# Designing a minibinder against a DUF6908 protein

The target is a DUF6908 domain-containing protein from Halobacteria, possibly just one domain of it.

Target sequence: MEAIKEILASLGIESIEEMTVNESYTIEVYGYEDLTIEKIGPSRVSVAHHYVQRGDLMSDPEIVFHIDNGEWRPVRYTQHPGIHQHNPAGVDVEDFVTQWCENIREQGFVDAAKEMSEGC

Starting minibinder, 93 residues: SPNRLVPKEEQEAVKKIIKEKRDRAVKEGADLIERLKDPDVKKKQKRRLSRLRDLALSVVNQELTLLIVNDLLSEIEFQGKNIREQALKALAQ

A model of the two together, with the target as the first chain:
């Protein structure tokens, strides 16, 4: 997830060890659902787009990564309503991760994160 | 049977352990969701509530191994610790 690493670096975070558990960042780009990056465990980061349905927070999608020595392994994939995969050895979504990383750049989330940190 | 890697009695023991851990994860997850019913806590904990719901779906919608169920239970236990810590912090105010 190079685009996510770029976003975190723009926010002054060079590694997930610098984040405390439940520390989160929400990046807003007009016309797209907000992107939230959250540390949810000692070696676990969630990357998600959310939407609200009948007061419930829904994921479309969420990927939880286990991070070991800078390597991001997807271990959970959630796409409401009804796609859920969880495997600590890894879930088979690497092609989607590549495409989503490209989408995050093209949709302007990296540039939006840089604007947040600059304070302009 | 000489045509199986794992003896039948060992296979049944592993299935029982998986089921017991699955049932514990479901119960503990439901208990944590109940603790998040306070409107003020629920709003601040929306993402955690959503993750507990998603973990419950992972338990019921996929085939479980010991590796998977141990990881699910570990995350439920970690969430319980965090929710209890937030409750204690609120009471100290």
């Amino acid at each position: 997830m190079e685009a996510i690493k770029e976003i975190l670096a723009s926010l002054g975070i060079e590694s997930i060890e610098e984040m405390t558990v439940n520390e989160s960042y929400t990046i807003e780009v007009y016309g797209y659902e907000d992107l939230t990056i959250e540390k949810i465990g000692p070696s676990r980061v969630s990357v998600a787009h959310h939407y609200v349905q009948r007061g419930d927070l829904m994921s479309d999608p969420e990927i939880v990564f286990h991070i070991d020595n800078g390597e991001w392994r997807p271990v959970r994939y959630t796409q409401h309503p009804g796609i859920h995969q969880h495997n600590p050895a890894g879930v088979d979504v690497e092609d989607f991760v590549t495409q989503w990383c490209e989408n995050i750049r093209e949709q302007g989330f990296v540039d939006a994160a840089k604007e947040m940190s600059e304070g302009c | 049977s000489p045509n199986r890697l794992v003896p039948k009695e060992e296979q049944e023991a592993v299935k029982k352990i998986i089921k017991e851990k699955r049932d514990r994860a479901v119960k503990e997850g439901a208990d944590l969701i109940e603790r998040l019913k306070d409107p003020d806590v629920k709003k601040k904990q929306k993402r955690r509530l959503s993750r507990l719901r998603d973990l419950a779906l992972s338990v019921v919608n996929q085939e479980l191994t010991l590796l998977i169920v141990n990881d699910l239970l570990s995350e439920i236990e970690f969430q319980g610790k965090n929710i209890r810590e937030q409750a204690l912090k609120a009471l100290a105010q």

The site lies mostly on strands, with acidic E38 and E62, basic R44 and R76, several histidines, and loop residues such as V21, P42 and P88. The binder meets it mainly through helices 2 and 3.

All structures and binding changes here come from a model's calculations, not from measurement. Each candidate adds substitutions to the incumbent, the best binder so far, and they carry forward only if it becomes the new incumbent.

## 1. Positions 51 and 53

Q: In helix 2, binder R51 forms salt bridges with target E38 and E62, hydrogen-bonds to S46 and rests on I40, close to the like-charged R76. Binder R53 hydrogen-bonds to the target backbone at L57. What follows from R to V at position 51 with R to H at position 53?

A: Predicted affinity falls sharply, and the model finds no reliable binding arrangement. Both replacements shorten the reach to polar partners, but their effects cannot be separated here.

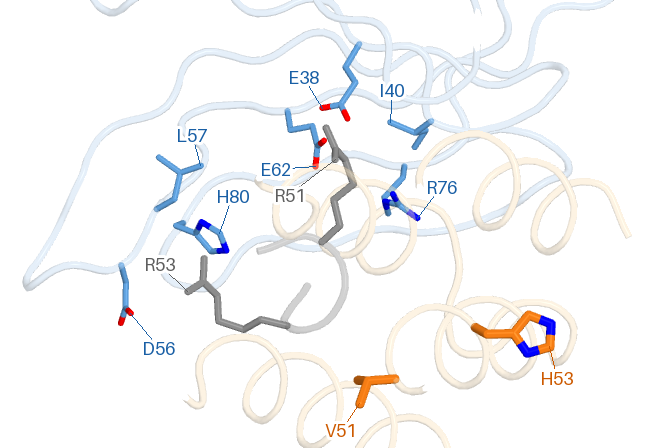
R to V at position 51 and R to H at position 53, overlaid on the earlier pose, with old side chains gray, new ones orange and target residues, including E38, L57 and E62, blue. Only one of the repeated predictions is pictured each time, with dashes for its possible hydrogen bonds; a bond that most other predictions lack is treated as absent in the text.

## 2. Position 75

Q: Binder E75, in helix 3, forms a salt bridge with target R76. How does E to D at position 75 fare?

A: It is predicted to be very harmful, leaving the docking uncertain. Aspartate keeps the charge but is one carbon shorter, perhaps too short for the target's arginines.

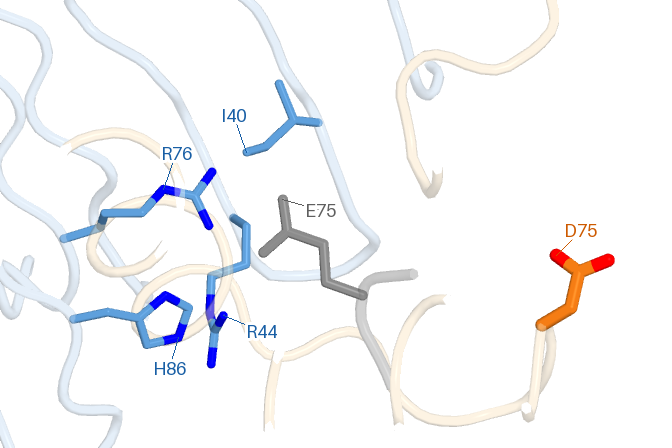
E to D at position 75, overlaid on the earlier pose near target R44 and R76.

## 3. Position 54

Q: Binder D54, in helix 2, hydrogen-bonds to target H80 and touches T78, with the like-charged E62 nearby. What does D to Y at position 54 do?

A: The candidate is expected to be a much weaker binder, with no dependable pose. Tyrosine removes a possible repulsion, but may crowd the site and disrupt the H80 bond.

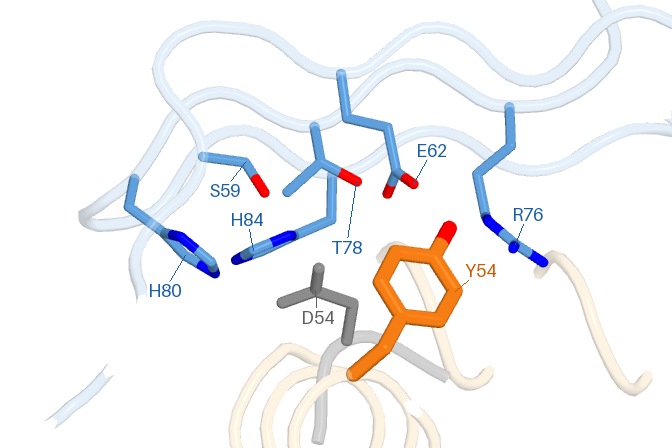
D to Y at position 54, overlaid on the earlier pose near target E62, T78 and H80.

## 4. Position 53

Q: Binder R53 hydrogen-bonds to the backbone of target L57. What happens with R to Q at position 53 alone?

A: By the model, binding is far less likely, and no clear complex emerges. Glutamine, like the histidine in candidate 1, may lack the necessary reach or charge. That earlier loss therefore need not come from V51.

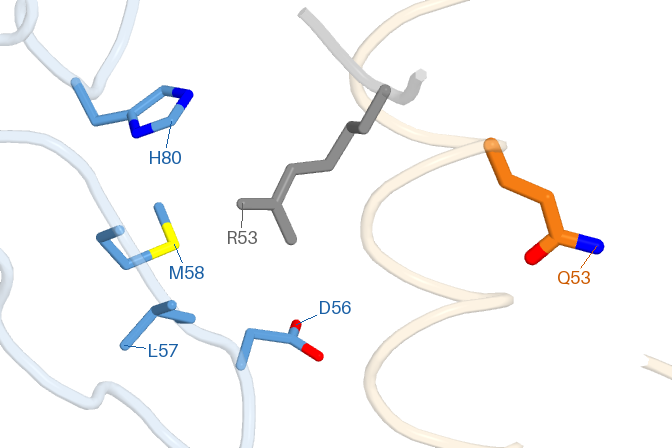
R to Q at position 53, overlaid on the earlier pose near target D56 and L57.

## 5. Position 47

Q: Binder R47, in helix 2, forms a salt bridge with target E38, hydrogen-bonds to S24 and lies against T36, H50 and L57. What comes of R to K at position 47?

A: Predicted affinity drops steeply, and the binder cannot be placed with confidence. Charge alone seems insufficient: lysine lacks arginine's flat tip, which can both pack and donate several hydrogen bonds.

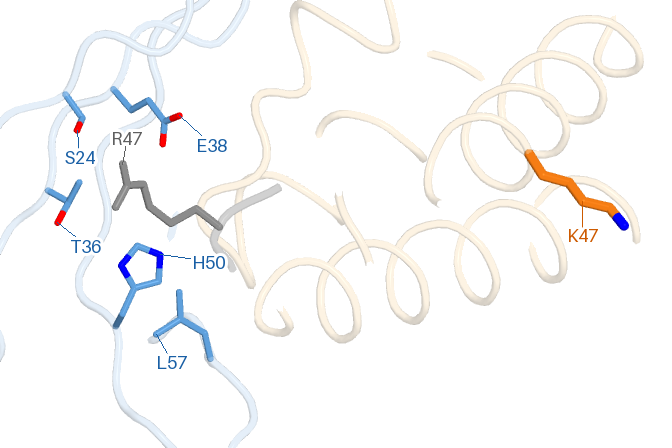
R to K at position 47, overlaid on the earlier pose near target S24, E38 and H50.

## 6. Position 48

Q: Binder R48, in helix 2, leans on target N22 and hydrogen-bonds to it. How does R to Y at position 48 fare?

A: A much weaker binder is expected, with no trustworthy placement. A rigid, neutral ring may suit this spot near the acidic target E38 less well than a flexible positive chain.

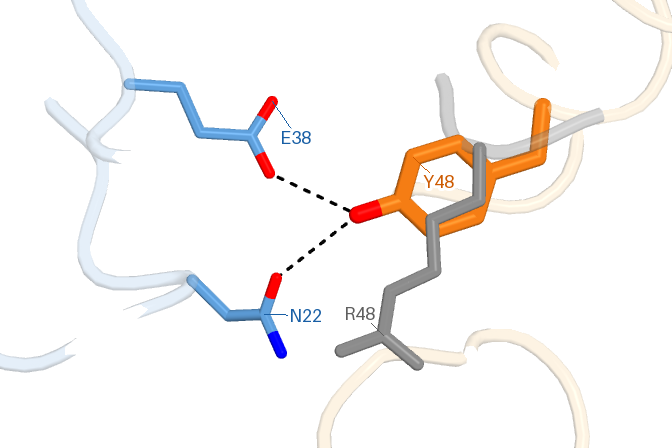
R to Y at position 48, with target N22 and E38.

## 7. Position 82

Q: Binder N82, in helix 3, only grazes target V21 and N22. What does N to Y at position 82 do?

A: It is predicted to be helpful, and the candidate becomes the incumbent. Y82 settles against both residues and hydrogen-bonds to the V21 backbone. The larger side chain probably spans a gap that asparagine leaves open.

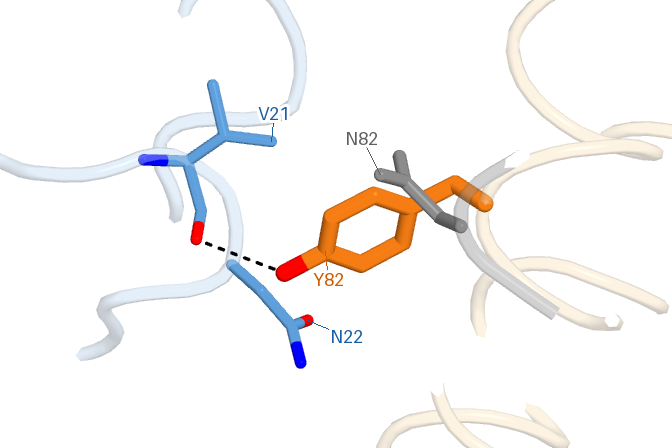
N to Y at position 82, with target V21 and N22.

## 8. Position 51

Q: Binder R51 pairs with target E38 and E62 and contacts I40 and S46, near the positive R76. What follows from R to E at position 51?

A: Predicted affinity rises, and this becomes the incumbent. E51 touches target E62 despite their like charges, so its own contacts do not explain the gain. Elsewhere, binder R48 gains a salt bridge with target E38, and binder K44 a hydrogen bond to the N22 backbone. Binder R47 loses its bond to target S24, and binder E75 its bridge to R76. The benefit may come from this wider rearrangement.

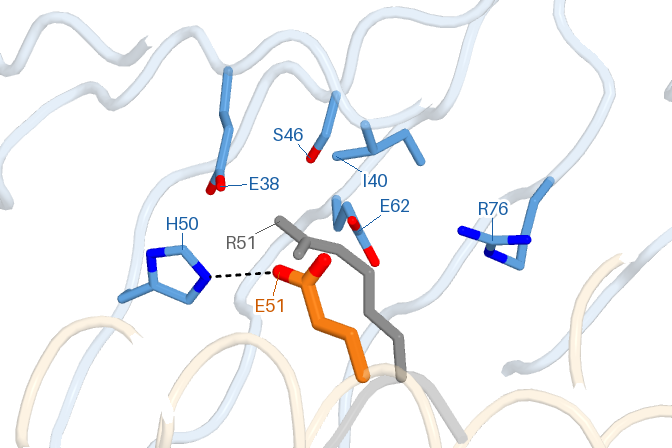
R to E at position 51, with target E38, I40, E62 and R76.

## 9. Position 47

Q: Binder R47 now pairs with target E38 and rests on H50 and L57. What happens with R to Q at position 47?

A: The model makes binding far less likely and offers no firm pose. Neutral glutamine cannot form the salt bridge. Together with the lysine result, this suggests that both charge and shape matter.

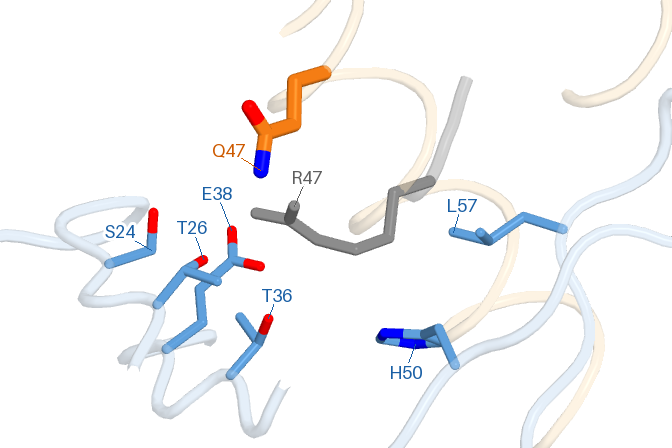
R to Q at position 47, overlaid on the earlier pose near target E38, H50 and L57.

## 10. Position 41

Q: Binder V41, in helix 2, has no consistent contact with the target. What comes of V to T at position 41?

A: It is predicted to be very harmful, with the docking unresolved. Interface contacts do not explain this; a polar group here might disturb the binder's own fold.

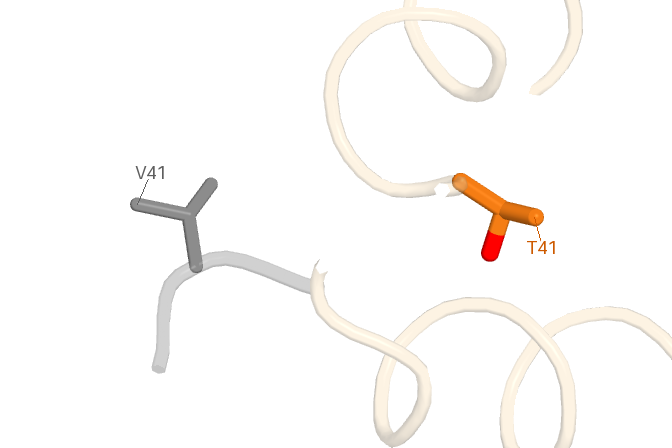
V to T at position 41, overlaid on the earlier pose, with no target residue close enough to draw.

## 11. Position 61

Q: Binder N61, in the loop between helices 2 and 3, makes no lasting target contact. How does N to T at position 61 fare?

A: Predicted affinity falls a long way, and no convincing complex forms. No lost contact accounts for it, though asparagine can adopt loop conformations that branched threonine resists.

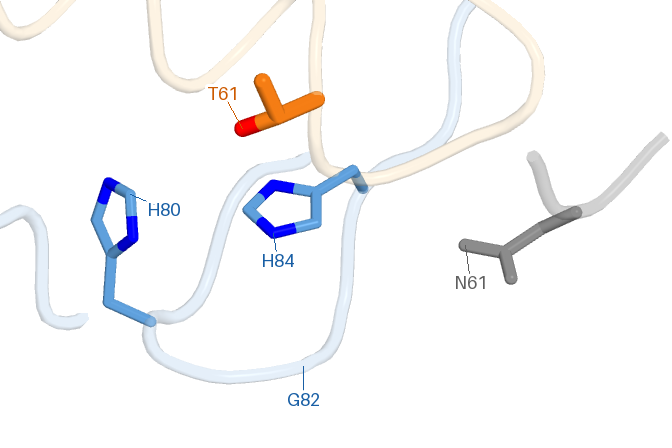
N to T at position 61, overlaid on the earlier pose near target H80, G82 and H84.

## 12. Position 45

Q: Binder Q45, in helix 2, just brushes target N22. What does Q to A at position 45 do?

A: The candidate is expected to bind much more weakly, and its position is uncertain. So faint a contact hardly explains the loss, especially as alanine usually suits helices.

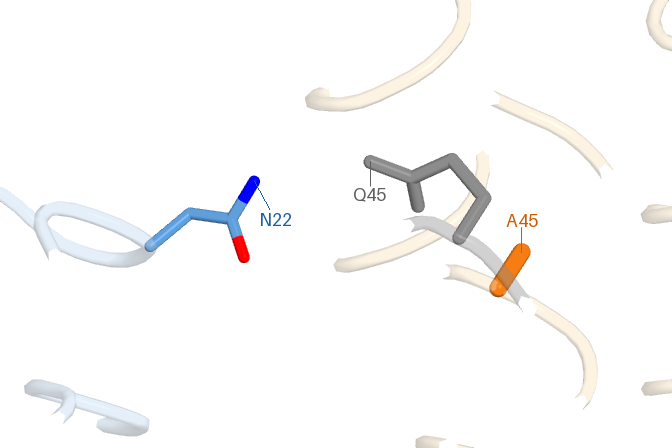
Q to A at position 45, overlaid on the earlier pose near target N22.

## 13. Positions 58 and 78

Q: Binder S58, in helix 2, sits against target H84, Q85 and H86. Binder F78, in helix 3, covers target V21, G41 and P42. What follows from S to T at position 58 with F to D at position 78?

A: The pair is predicted to be very harmful, giving no reliable pose. Threonine may crowd its neighbours, and aspartate puts a charge by a nonpolar patch. Either could be responsible.

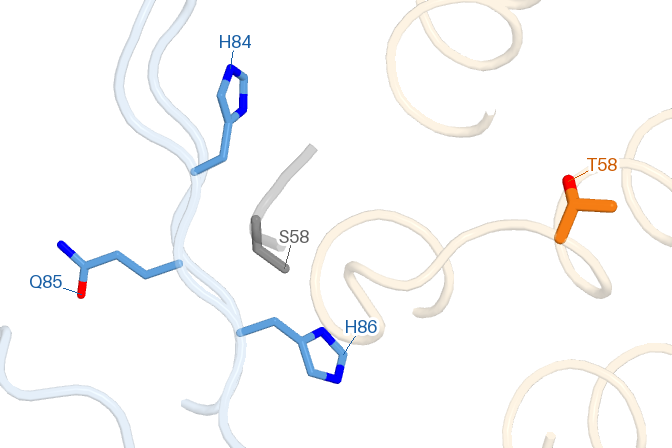
S to T at position 58, overlaid on the earlier pose near target H84, Q85 and H86.

## 14. Positions 67 and 82

Q: In helix 3, binder L67 touches target P88 and A89, while binder Y82 rests on target V21 and N22, bonding to the V21 backbone. What happens with L to W at position 67 and Y to V at position 82?

A: Binding becomes far less likely by the model, which settles on no arrangement. Valine presumably gives up tyrosine's reach, and tryptophan may be too bulky, but neither is tested alone.

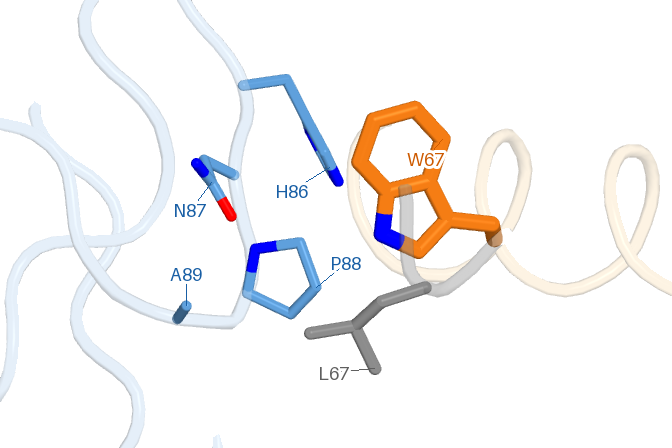
L to W at position 67, overlaid on the earlier pose near target P88 and A89.

## 15. Position 71

Q: Binder D71, in helix 3, forms a salt bridge with target R44, hydrogen-bonds to H86 and touches P88. What comes of D to E at position 71?

A: Predicted affinity plunges, and the pose becomes doubtful. An extra carbon probably pushes the acid group out of line with its partners.

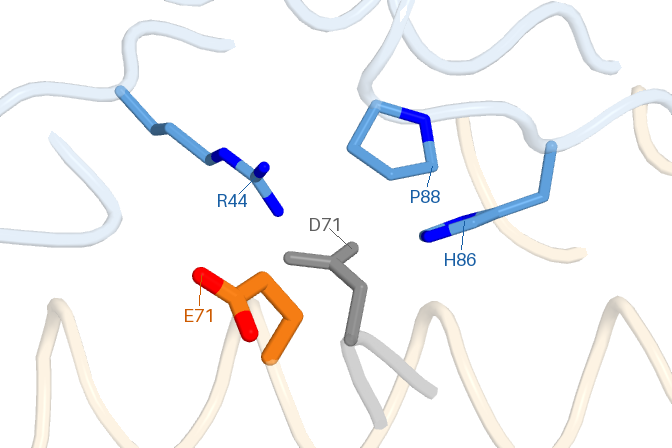
D to E at position 71, overlaid on the earlier pose near target R44, H86 and P88.

## 16. Positions 47 and 72

Q: Binder R47 contacts target E38, H50 and L57, and binder L72, in helix 3, lies against target H86. How does R to W at position 47 fare with L to M at position 72?

A: A far weaker binder is expected, with no credible docking. Losing R47 could suffice, judging by candidates 5 and 9, so methionine's effect remains unknown.

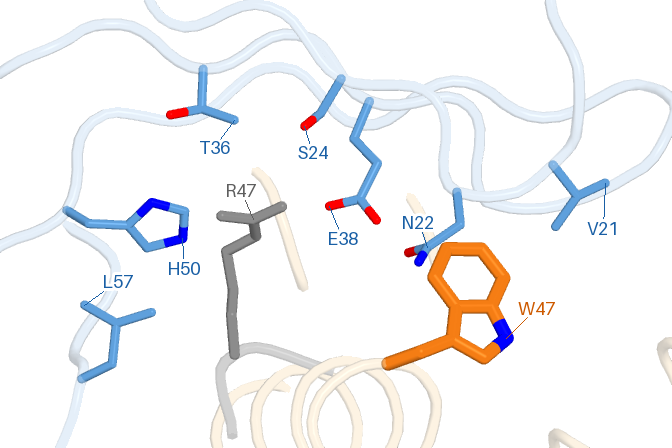
R to W at position 47, overlaid on the earlier pose near target E38, H50 and L57.

## 17. Positions 50 and 51

Q: In helix 2, binder S50 now only skims target L57, and binder E51 touches the like-charged target E62. What follows from S to Q at position 50 with E to R at position 51?

A: Predicted affinity rises, and both substitutions enter the incumbent. Q50 reaches target H80. R51 regains its salt bridges with target E38 and E62 and its contact with I40, again near R76. Binder R48 shifts from target I40 onto N22.

Restoring R51 need not be the cause, since removing it is predicted to help in candidate 8. This sequence differs from candidate 7 only by Q50, which indirectly suggests that glutamine's reach is useful alongside R51.

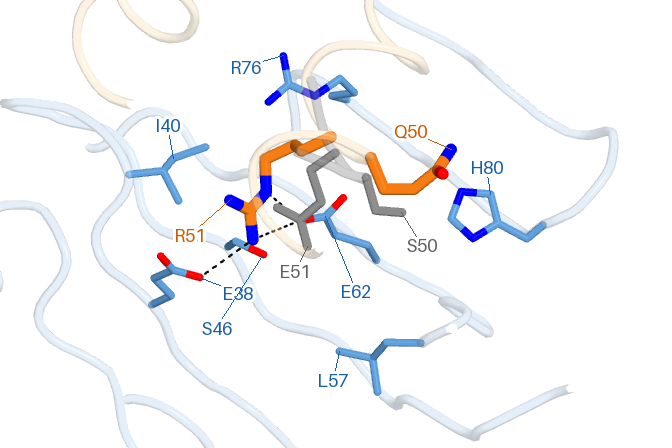
S to Q at position 50 and E to R at position 51, with target E38, E62 and H80.

## 18. Position 57

Q: Binder L57, in helix 2, rests on target H84. What does L to M at position 57 do?

A: It is predicted to be harmless but no real gain, so the incumbent stays. M57 keeps the H84 contact, probably because it is similarly sized and nonpolar.

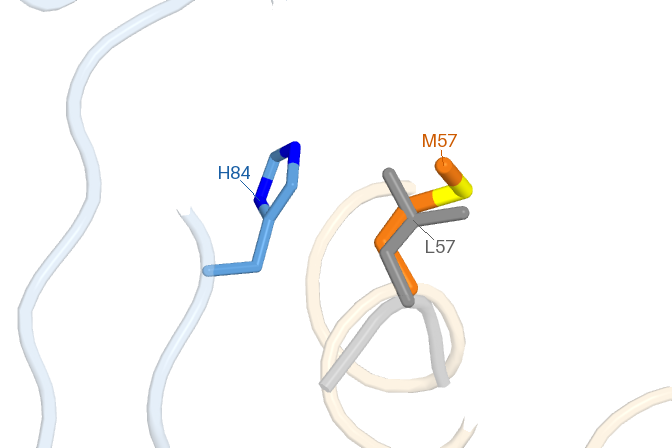
L to M at position 57, with target H84.

## The final design

The best design is candidate 17, which differs from the start by S to Q at position 50 and N to Y at position 82. It is predicted to bind far more strongly, with a confidently modelled interface.

Final sequence: SPNRLVPKEEQEAVKKIIKEKRDRAVKEGADLIERLKDPDVKKKQKRRLQRLRDLALSVVNQELTLLIVNDLLSEIEFQGKYIREQALKALAQ

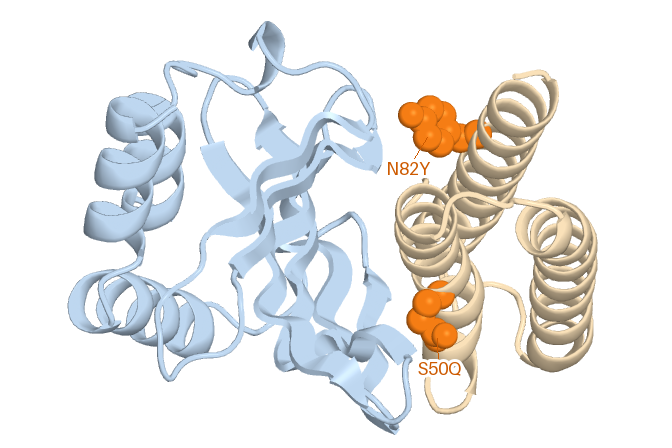
The final complex, with the target pale blue, the binder pale orange and side chains that differ from the start as orange spheres.

## What this target wants

On binder helix 2, the predictions favor arginines at 47 and 48, facing target E38, with R48 also bonding to N22. Position 51 is less clear-cut: the best design pairs arginine with target E38 and E62, yet glutamate is also accommodated. Binder Q50 and D54 meet target H80, while leucine or methionine at 57 suits H84.

On helix 3, the predictions favor acids of particular lengths, D71 and E75, both finally paired with target R44. They also favor tyrosine at 82, whose final hydrogen bond goes to target N22. Binder F78 covers target V21, G41 and P42, and binder L67, I68 and L72 line the target from H86 to A89, although none of these four is tested alone.

The predictions argue against replacing binder R47, R48 or R53, putting a bulky ring at 54, or swapping the acids at 71 and 75. They also advise caution at binder V41, Q45 and N61, where substitutions bring large predicted losses despite little or no target contact.